An aspartate in a loop, with other acidic residues and short strands nearby, marks this site on the target, a small heat shock protein from Halovivax. The binder is a nanobody, numbered sequentially rather than by an antibody scheme. Every structure and verdict here comes from computation, with nothing measured in an experiment.

Target: MAGIRDALRELPSDVFYDLLADEDAYLLVVDLPGVSATTLDVTVDAGALHVDATRELTHPDDFEYVEENRPDRRELTISLPDDADGDAVETDIDRGVLEVTIPKLDATAIDVVDEDGAT

Starting nanobody: EVQLLESGGGLVQAGDSLRLSCAASGRTFSIKSMGWFRQAPGKEREFVAAIRLKGSRTYYADSVKGRFTISRDNAKNTVYLQMNSLKPEDTAIYYCAAIVNRVVLNVDREGSYDYWGQGTQVTVSS

Here is the predicted structure of the unmutated complex.
Amino acid sequence: MAGIRDALRELPSDVFYDLLADEDAYLLVVDLPGVSATTLDVTVDAGALHVDATRELTHPDDFEYVEENRPDRRELTISLPDDADGDAVETDIDRGVLEVTIPKLDATAIDVVDEDGAT
Amino acid sequence: EVQLLESGGGLVQAGDSLRLSCAASGRTFSIKSMGWFRQAPGKEREFVAAIRLKGSRTYYADSVKGRFTISRDNAKNTVYLQMNSLKPEDTAIYYCAAIVNRVVLNVDREGSYDYWGQGTQVTVSS
């Protein structure tokens, strides 16, 4: 947990994200306006998530930039928590919202339920 | 180094089934994903199906969804493509490919694959 929160705090201030968790996984949600599955590259290597995203540039041909403030490409590197199963990471991107599901390694569960009071 | 060998191609009739095999050898412990691509004459090579070996997560191109099934034999380092309800437009050379040492989420991009087989011909006559 701590490692991924530290990595997320180091992202550029114009990269918006949410981090969620349940008992089995983390869910990272990242806004990547104008990015699609065809312009997105995500890998997990050496305990880090690498995101390479390119915004699709769709402007009418007769328009020229007066100001260009939106980056067209983002390269993000996010260290995964020690309990993350990097081999099982899943992604989905829809309408410029990237969802990264990060399963946890074999969770230790307390599966003992004391039933002796029932009888 | 990883070597990939496809087998099981052939000539079949429309509506038939065929099973392709891809046997991996060499440094197979480094393989994270295996996939199938195909190239029809005069066309670009296109994604067909892939499997991530941990968890056996599968992925399919829309054109084959429901007809093709990718699977693996963990003991043999072999991946299979079961092709049912074959159509003439499935005619192509089918290539097996592997990603090593890293997990890549864009399994449908041929540029993500590190090693490739020589291909096996599948011909579907009407």
């Amino acid at each position: 947990m701590a490692g991924i929160r530290d990595a997320l705090r180091e992202l550029p201030s114009d990269v918006f994200y949410d981090l969620l968790a349940d008992e089995d996984a983390y869910l990272l949600v990242v806004d990547l306006p104008g990015v699609s599955a065809t312009t997105l590259d995500v890998t997990v290597d050496a305990g880090a998530l690498h995101v390479d995203a390119t915004r699709e540039l769709t402007h009418p041909d007769d328009f020229e930039y007066v100001e260009e403030n939106r980056p067209d490409r983002r390269e993000l590197t996010i260290s995964l928590p020690d309990d993350a199963d990097g081999d099982a990471v899943e992604t989905d991107i829809d309408r410029g919202v990237l969802e990264v599901t990060i399963p946890k390694l074999d969770a230790t569960a307390i599966d003992v339920v004391d039933e002796d009071g029932a009888t | 180094e990883v070597q990939l060998l496809e087998s099981g191609g052939g000539l079949v009739q429309a509506g038939d089934s065929l099973r392709l095999s891809c046997a991996a050898s060499g440094r197979t412990f480094s393989i994270k994903s295996m996939g199938w691509f195909r190239q029809a004459p005069g066309k670009e090579r296109e994604f067909v199906a892939a499997i991530r070996l941990k968890g056996s997560r599968t992925y399919y191109a829309d054109s084959v969804k429901g007809r093709f099934t990718i699977s693996r034999d963990n003991a043999k380092n072999t991946v299979y493509l079961q092709m049912n309800s074959l159509k003439p437009e499935d005619t192509a050379i089918y290539y097996c490919a592997a990603i090593v040492n890293r997990v890549v989420l864009n399994v449908d991009r041929e540029g993500s694959y590190d090693y490739w087989g020589q291909g096996t011909q599948v011909t579907v006559s009407s």

Each candidate is built from the best design so far and compared with it. At the outset that is the starting nanobody, which has no reliable modelled position on the target.

Is K32H, in CDR1, going to make the nanobody bind worse? Lys32 has no known contacts.

Prediction: Yes, worse. Histidine gives up a dependable positive charge, which may matter near an acidic surface, but the complex remains too uncertain to tell.

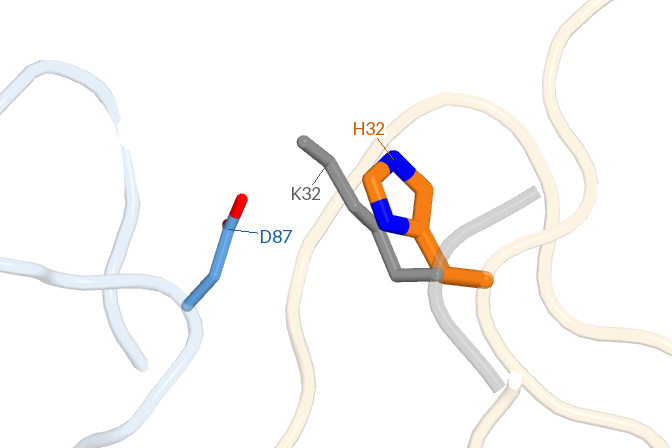
K32H near target Asp87, with the old side chain gray, the new one orange and target residues blue. Each close-up shows one of several predicted models, with close polar atoms joined by dashes; the description keeps to bonds found in a majority of the models.

Would R109E, reversing a CDR3 charge with no established partner, make binding worse or better?

Prediction: Worse. No trustworthy pose emerges, though an added acid plausibly suits an acidic site poorly.

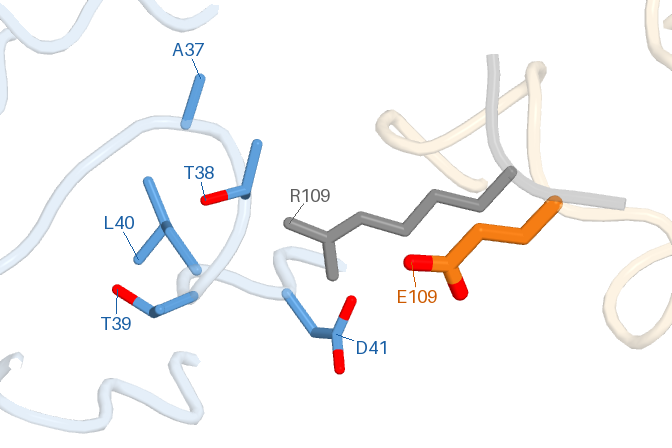
R109E with target residues Ala37 through Asp41.

How would R102I change engagement with the target? Arg102, in CDR3, has no settled contacts either.

Prediction: It weakens engagement. A greasy branch replaces a long, charged side chain, and no reliable contacts are available to explain the result.

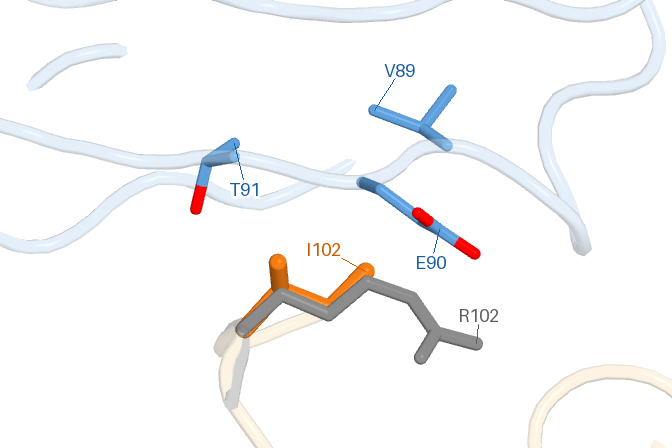
R102I with target Val89, Glu90 and Thr91, the old binder overlaid on the new pose.

Is R102T, a small polar replacement for the same arginine, deleterious to binding?

Prediction: Yes, deleterious, and the placement is still uncertain. Isoleucine and threonine both sacrifice charge and reach, so either property may count. The starting design stays.

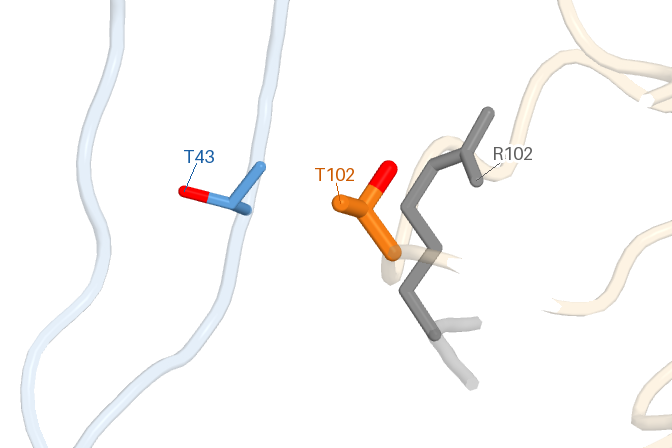
R102T with target Thr43, the old binder overlaid on the new pose.

With G111Y in CDR3, where glycine has no known partner, would the binder hold on more firmly?

Prediction: Yes, more firmly. A credible pose appears, with Tyr111 hydrogen-bonded to target Asp41. Tyrosine can reach a carboxylate that glycine cannot, and may also steady the loop. The swap is kept.

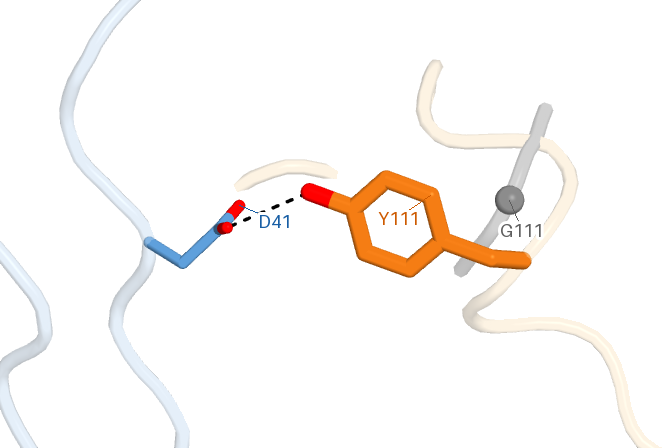
G111Y with target Asp41.

Is K54R going to bind worse? In CDR2, Lys54 forms a salt bridge with target Asp85 and rests against target Asp87.

Prediction: No, better. Arg54 still lies against Asp87 and forms salt bridges with both aspartates, probably because its broad guanidinium group can span neighboring acids. This swap carries forward too.

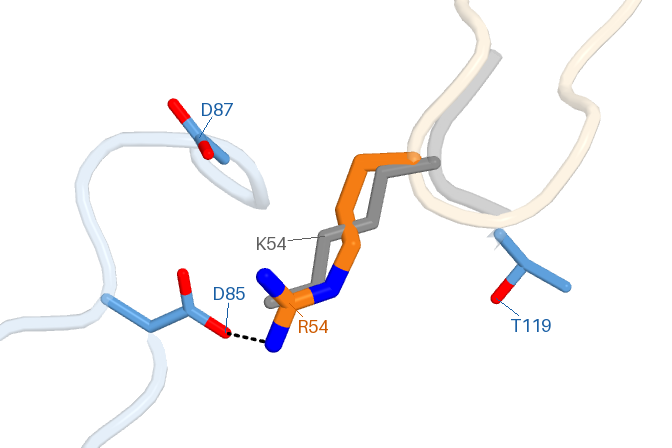
K54R with target Asp85, Asp87 and Thr119.

Would N101D/N106V, both in CDR3, make binding worse or better? Asn101 grazes target Asp45, while Asn106 hydrogen-bonds to the backbone of target Leu40 and Val42.

Prediction: Better. Asp101 still only grazes Asp45, and Val106 merely brushes target Ala37 and Leu40 through Val42. However, binder Leu105 now packs against target Thr43, and binder Arg109 gains a hydrogen bond to the backbone of target Thr38. The loop may seat better overall, but neither swap can be credited alone. Both join the best design so far.

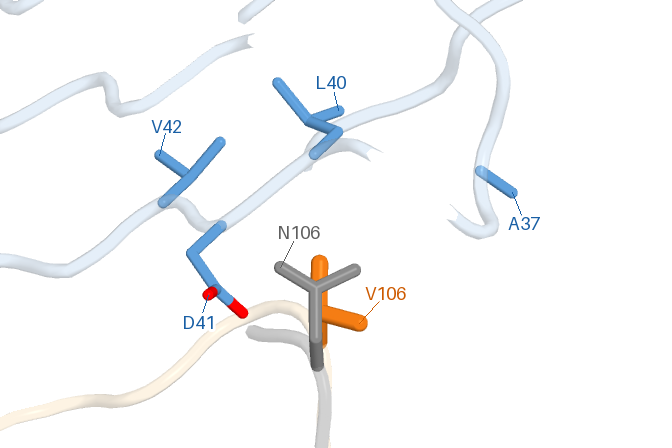
N106V with target Ala37, Leu40, Asp41 and Val42.

How would R109K change engagement? Arg109 hydrogen-bonds to the backbone of target Ala37, Thr38 and Leu40 and forms a salt bridge with target Asp41.

Prediction: It weakens engagement greatly, leaving no dependable pose. Lysine retains the charge, so arginine's reach and multiple hydrogen-bond donors probably matter.

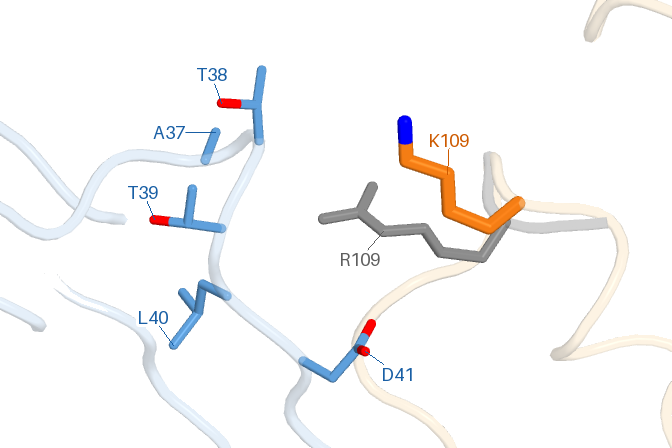
R109K with target Ala37 through Asp41, the variant overlaid on the earlier pose.

Is R54Y deleterious to binding? In the best design so far, Arg54 pairs with target Asp85 and leans on target Asp87.

Prediction: Yes, severely, and the complex can no longer be placed with confidence. Unlike lysine or arginine, tyrosine brings no positive charge to this acidic loop, the likely cause.

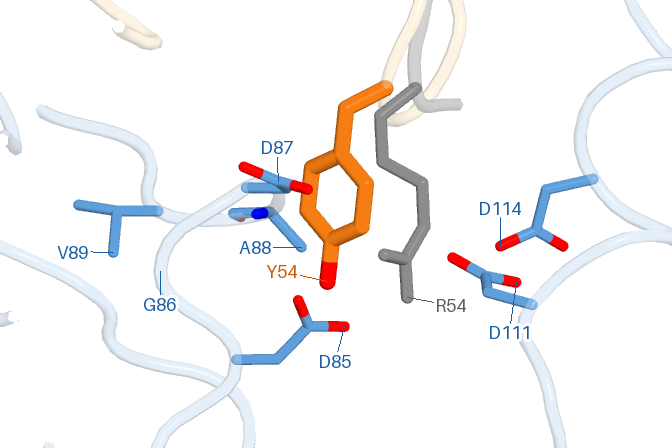
R54Y with target Asp85 through Val89, Asp111 and Asp114, the variant overlaid on the earlier pose.

With V103I, would the binder hold on more firmly? Val103, in CDR3, makes a backbone-to-backbone hydrogen bond with target Val44 and sits against target Asp87.

Prediction: No, less firmly. Ile103 keeps both contacts, so they do not explain the loss. The extra carbon may simply fit less well.

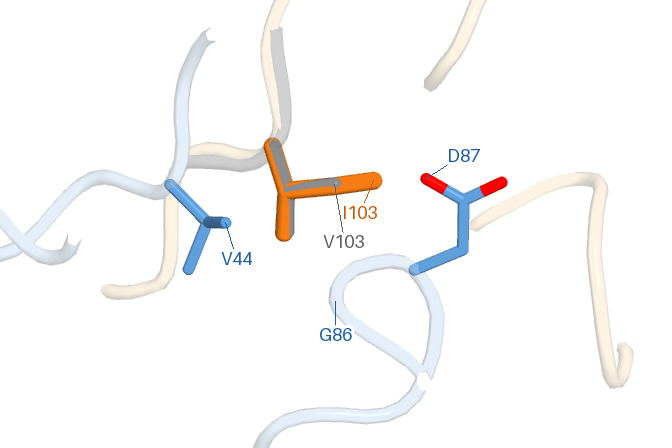
V103I with target Val44, Gly86 and Asp87.

Is V103I/R109K going to bind worse? Val103 meets target Val44 and Asp87, while Arg109 grips target Asp41 and the nearby backbone.

Prediction: Yes, worse. Ile103 preserves valine's contacts. Lys109 bonds to the backbone of target Ala37 and Leu40 but misses Thr38 and the Asp41 salt bridge. Binder Val106 gains packing on target Leu40, while binder Leu105 loses it on target Thr43 and Glu90. Lysine again looks like an incomplete substitute, though it is unclear why the pair suffers less than R109K alone.

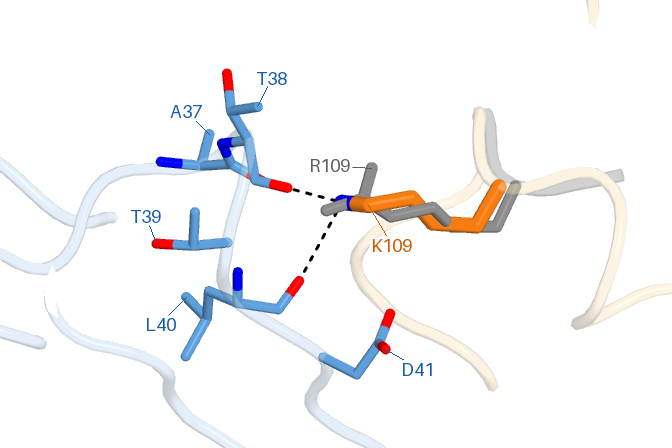
R109K with target Ala37 through Asp41.

Would S56H/Y111D make binding worse or better? Ser56, in CDR2, has no lasting target contact, while Tyr111 hydrogen-bonds to and packs against target Asp41.

Prediction: Much worse. Neither new residue holds a contact, and binder Arg109 loses its salt bridge with Asp41. Replacing the ring with an acid could repel that aspartate, although the histidine may contribute too.

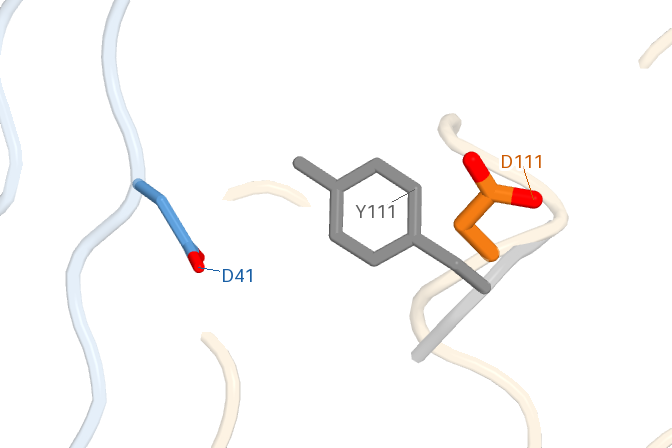
Y111D with target Asp41.

How would F29S/V103I change engagement? Phe29, in CDR1, makes no persistent target contact, and Val103 meets target Val44 and Asp87.

Prediction: It weakens engagement. Ser29 stays uninvolved and Ile103 retains both contacts, but binder Arg52 loses its hydrogen bond to the Asp87 backbone. Since V103I is unfavorable alone, the role of F29S is uncertain.

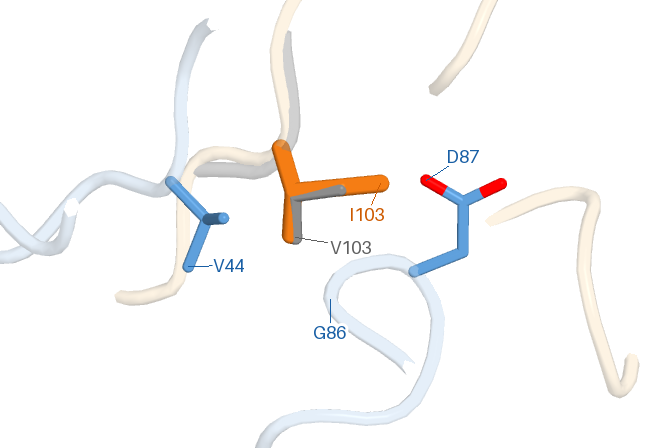
V103I with target Val44, Gly86 and Asp87.

Is I51E/Y111T deleterious to binding? Ile51, in CDR2, has no stable target contact, while Tyr111 engages target Asp41.

Prediction: Yes, strongly. Neither replacement keeps in touch with the target, and the pose shifts. Binder Arg54 loses target Asp85 and Asp87, and binder Leu105 leaves target Thr43. Threonine may be too short to replace tyrosine, and glutamate may disturb a position that usually faces the nanobody's core. The two effects cannot be separated.

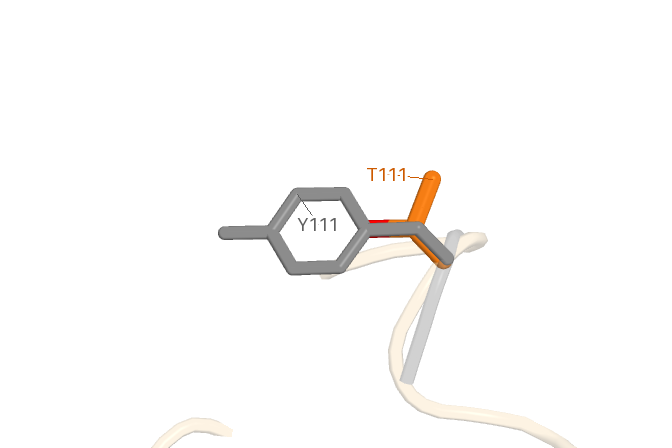
Y111T, with the old binder overlaid on the new pose and no target residue close enough to draw.

With K32R/R109P, would the binder hold on more firmly? Lys32 now forms a salt bridge with target Asp87, and Arg109 binds target Asp41 and the adjoining backbone.

Prediction: No, far less firmly, with no convincing pose. Proline lacks arginine's charge and donors and constrains the loop. That makes it the likelier cause, but K32R is untested alone.

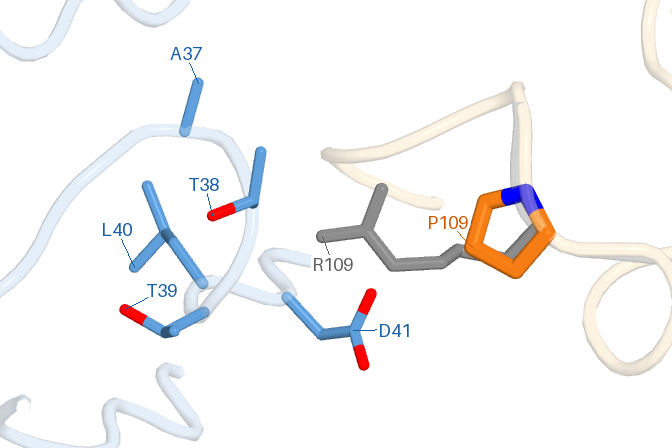
R109P with target Ala37 through Asp41, the variant overlaid on the earlier pose.

Is R57Y going to bind worse? Arg57, in CDR2, forms a salt bridge with target Glu90.

Prediction: Yes, worse. Tyr57 hydrogen-bonds to Glu90 and lies against it, but a neutral contact apparently does not make up for the charge pair.

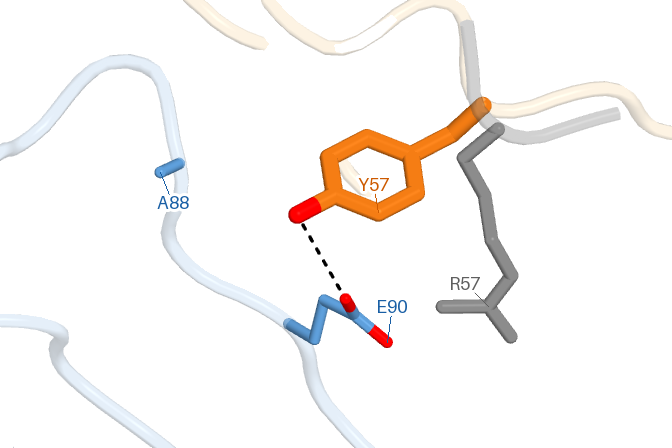
R57Y with target Ala88 and Glu90.

Would R52M make binding worse or better? Arg52, in CDR2, hydrogen-bonds to the backbone of target Asp87 and Val89.

Prediction: Much worse. Met52 holds no steady contact and the pose moves. Binder Leu105 comes off target Thr43, and binder Arg109 loses the backbone of target Thr38. Methionine is long but has no side-chain donors, suggesting that those hydrogen bonds position the wider interface.

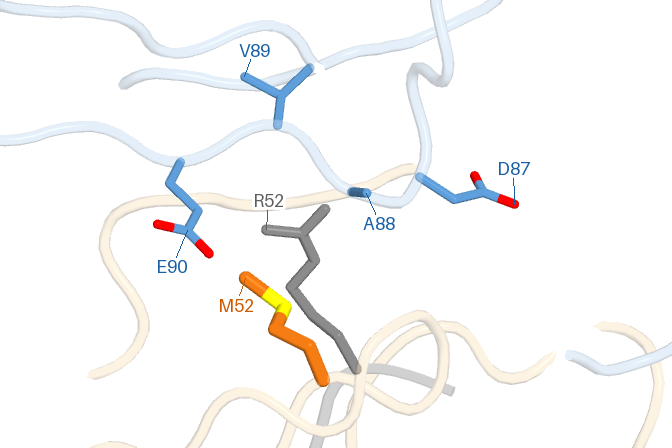
R52M with target Asp87 through Glu90.

The best design overall carries K54R/N101D/N106V/G111Y. It is predicted to bind far better than the start, with moderate confidence in the modelled interface.

Final nanobody: EVQLLESGGGLVQAGDSLRLSCAASGRTFSIKSMGWFRQAPGKEREFVAAIRLRGSRTYYADSVKGRFTISRDNAKNTVYLQMNSLKPEDTAIYYCAAIVDRVVLVVDREYSYDYWGQGTQVTVSS

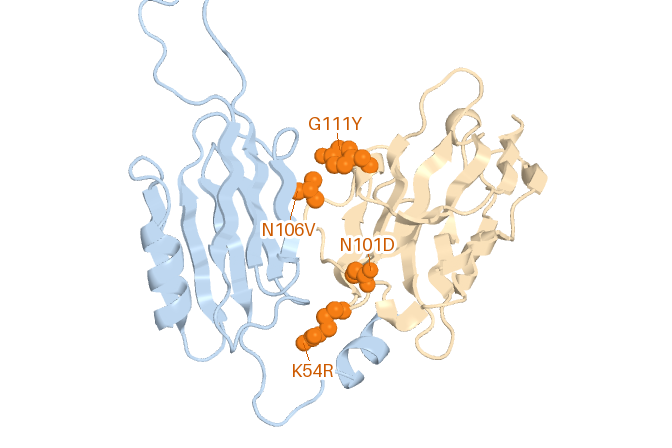
The final complex, with the target pale blue, the binder pale orange and side chains that differ from the start as orange spheres.

What does this target want from a binder? The predictions favor positive, hydrogen-bond-donating side chains facing its acids and exposed backbone. On the binder, that means Lys32 for target Asp87, Arg54 for Asp85, Arg57 for Glu90, and Arg52 for the backbone of Asp87 and Val89. Target Asp41 is best served by binder Tyr111 together with Arg109, which also bonds to the neighboring loop's backbone.

In between, the modelled CDR3 pairs with a target strand. Binder Val103 and Leu105 make backbone bonds to target Val44 and Val42, binder Val104 and Leu105 pack on Thr43, and binder Arg102 rests on Asp45. Binder Asp101 and Val106 are supported only as a pair.

The predictions argue against neutral replacements for these basic residues, lysine at binder position 109 and even a slightly larger side chain at 103. They also disfavor short or acidic residues at 111, though those appear only alongside other swaps.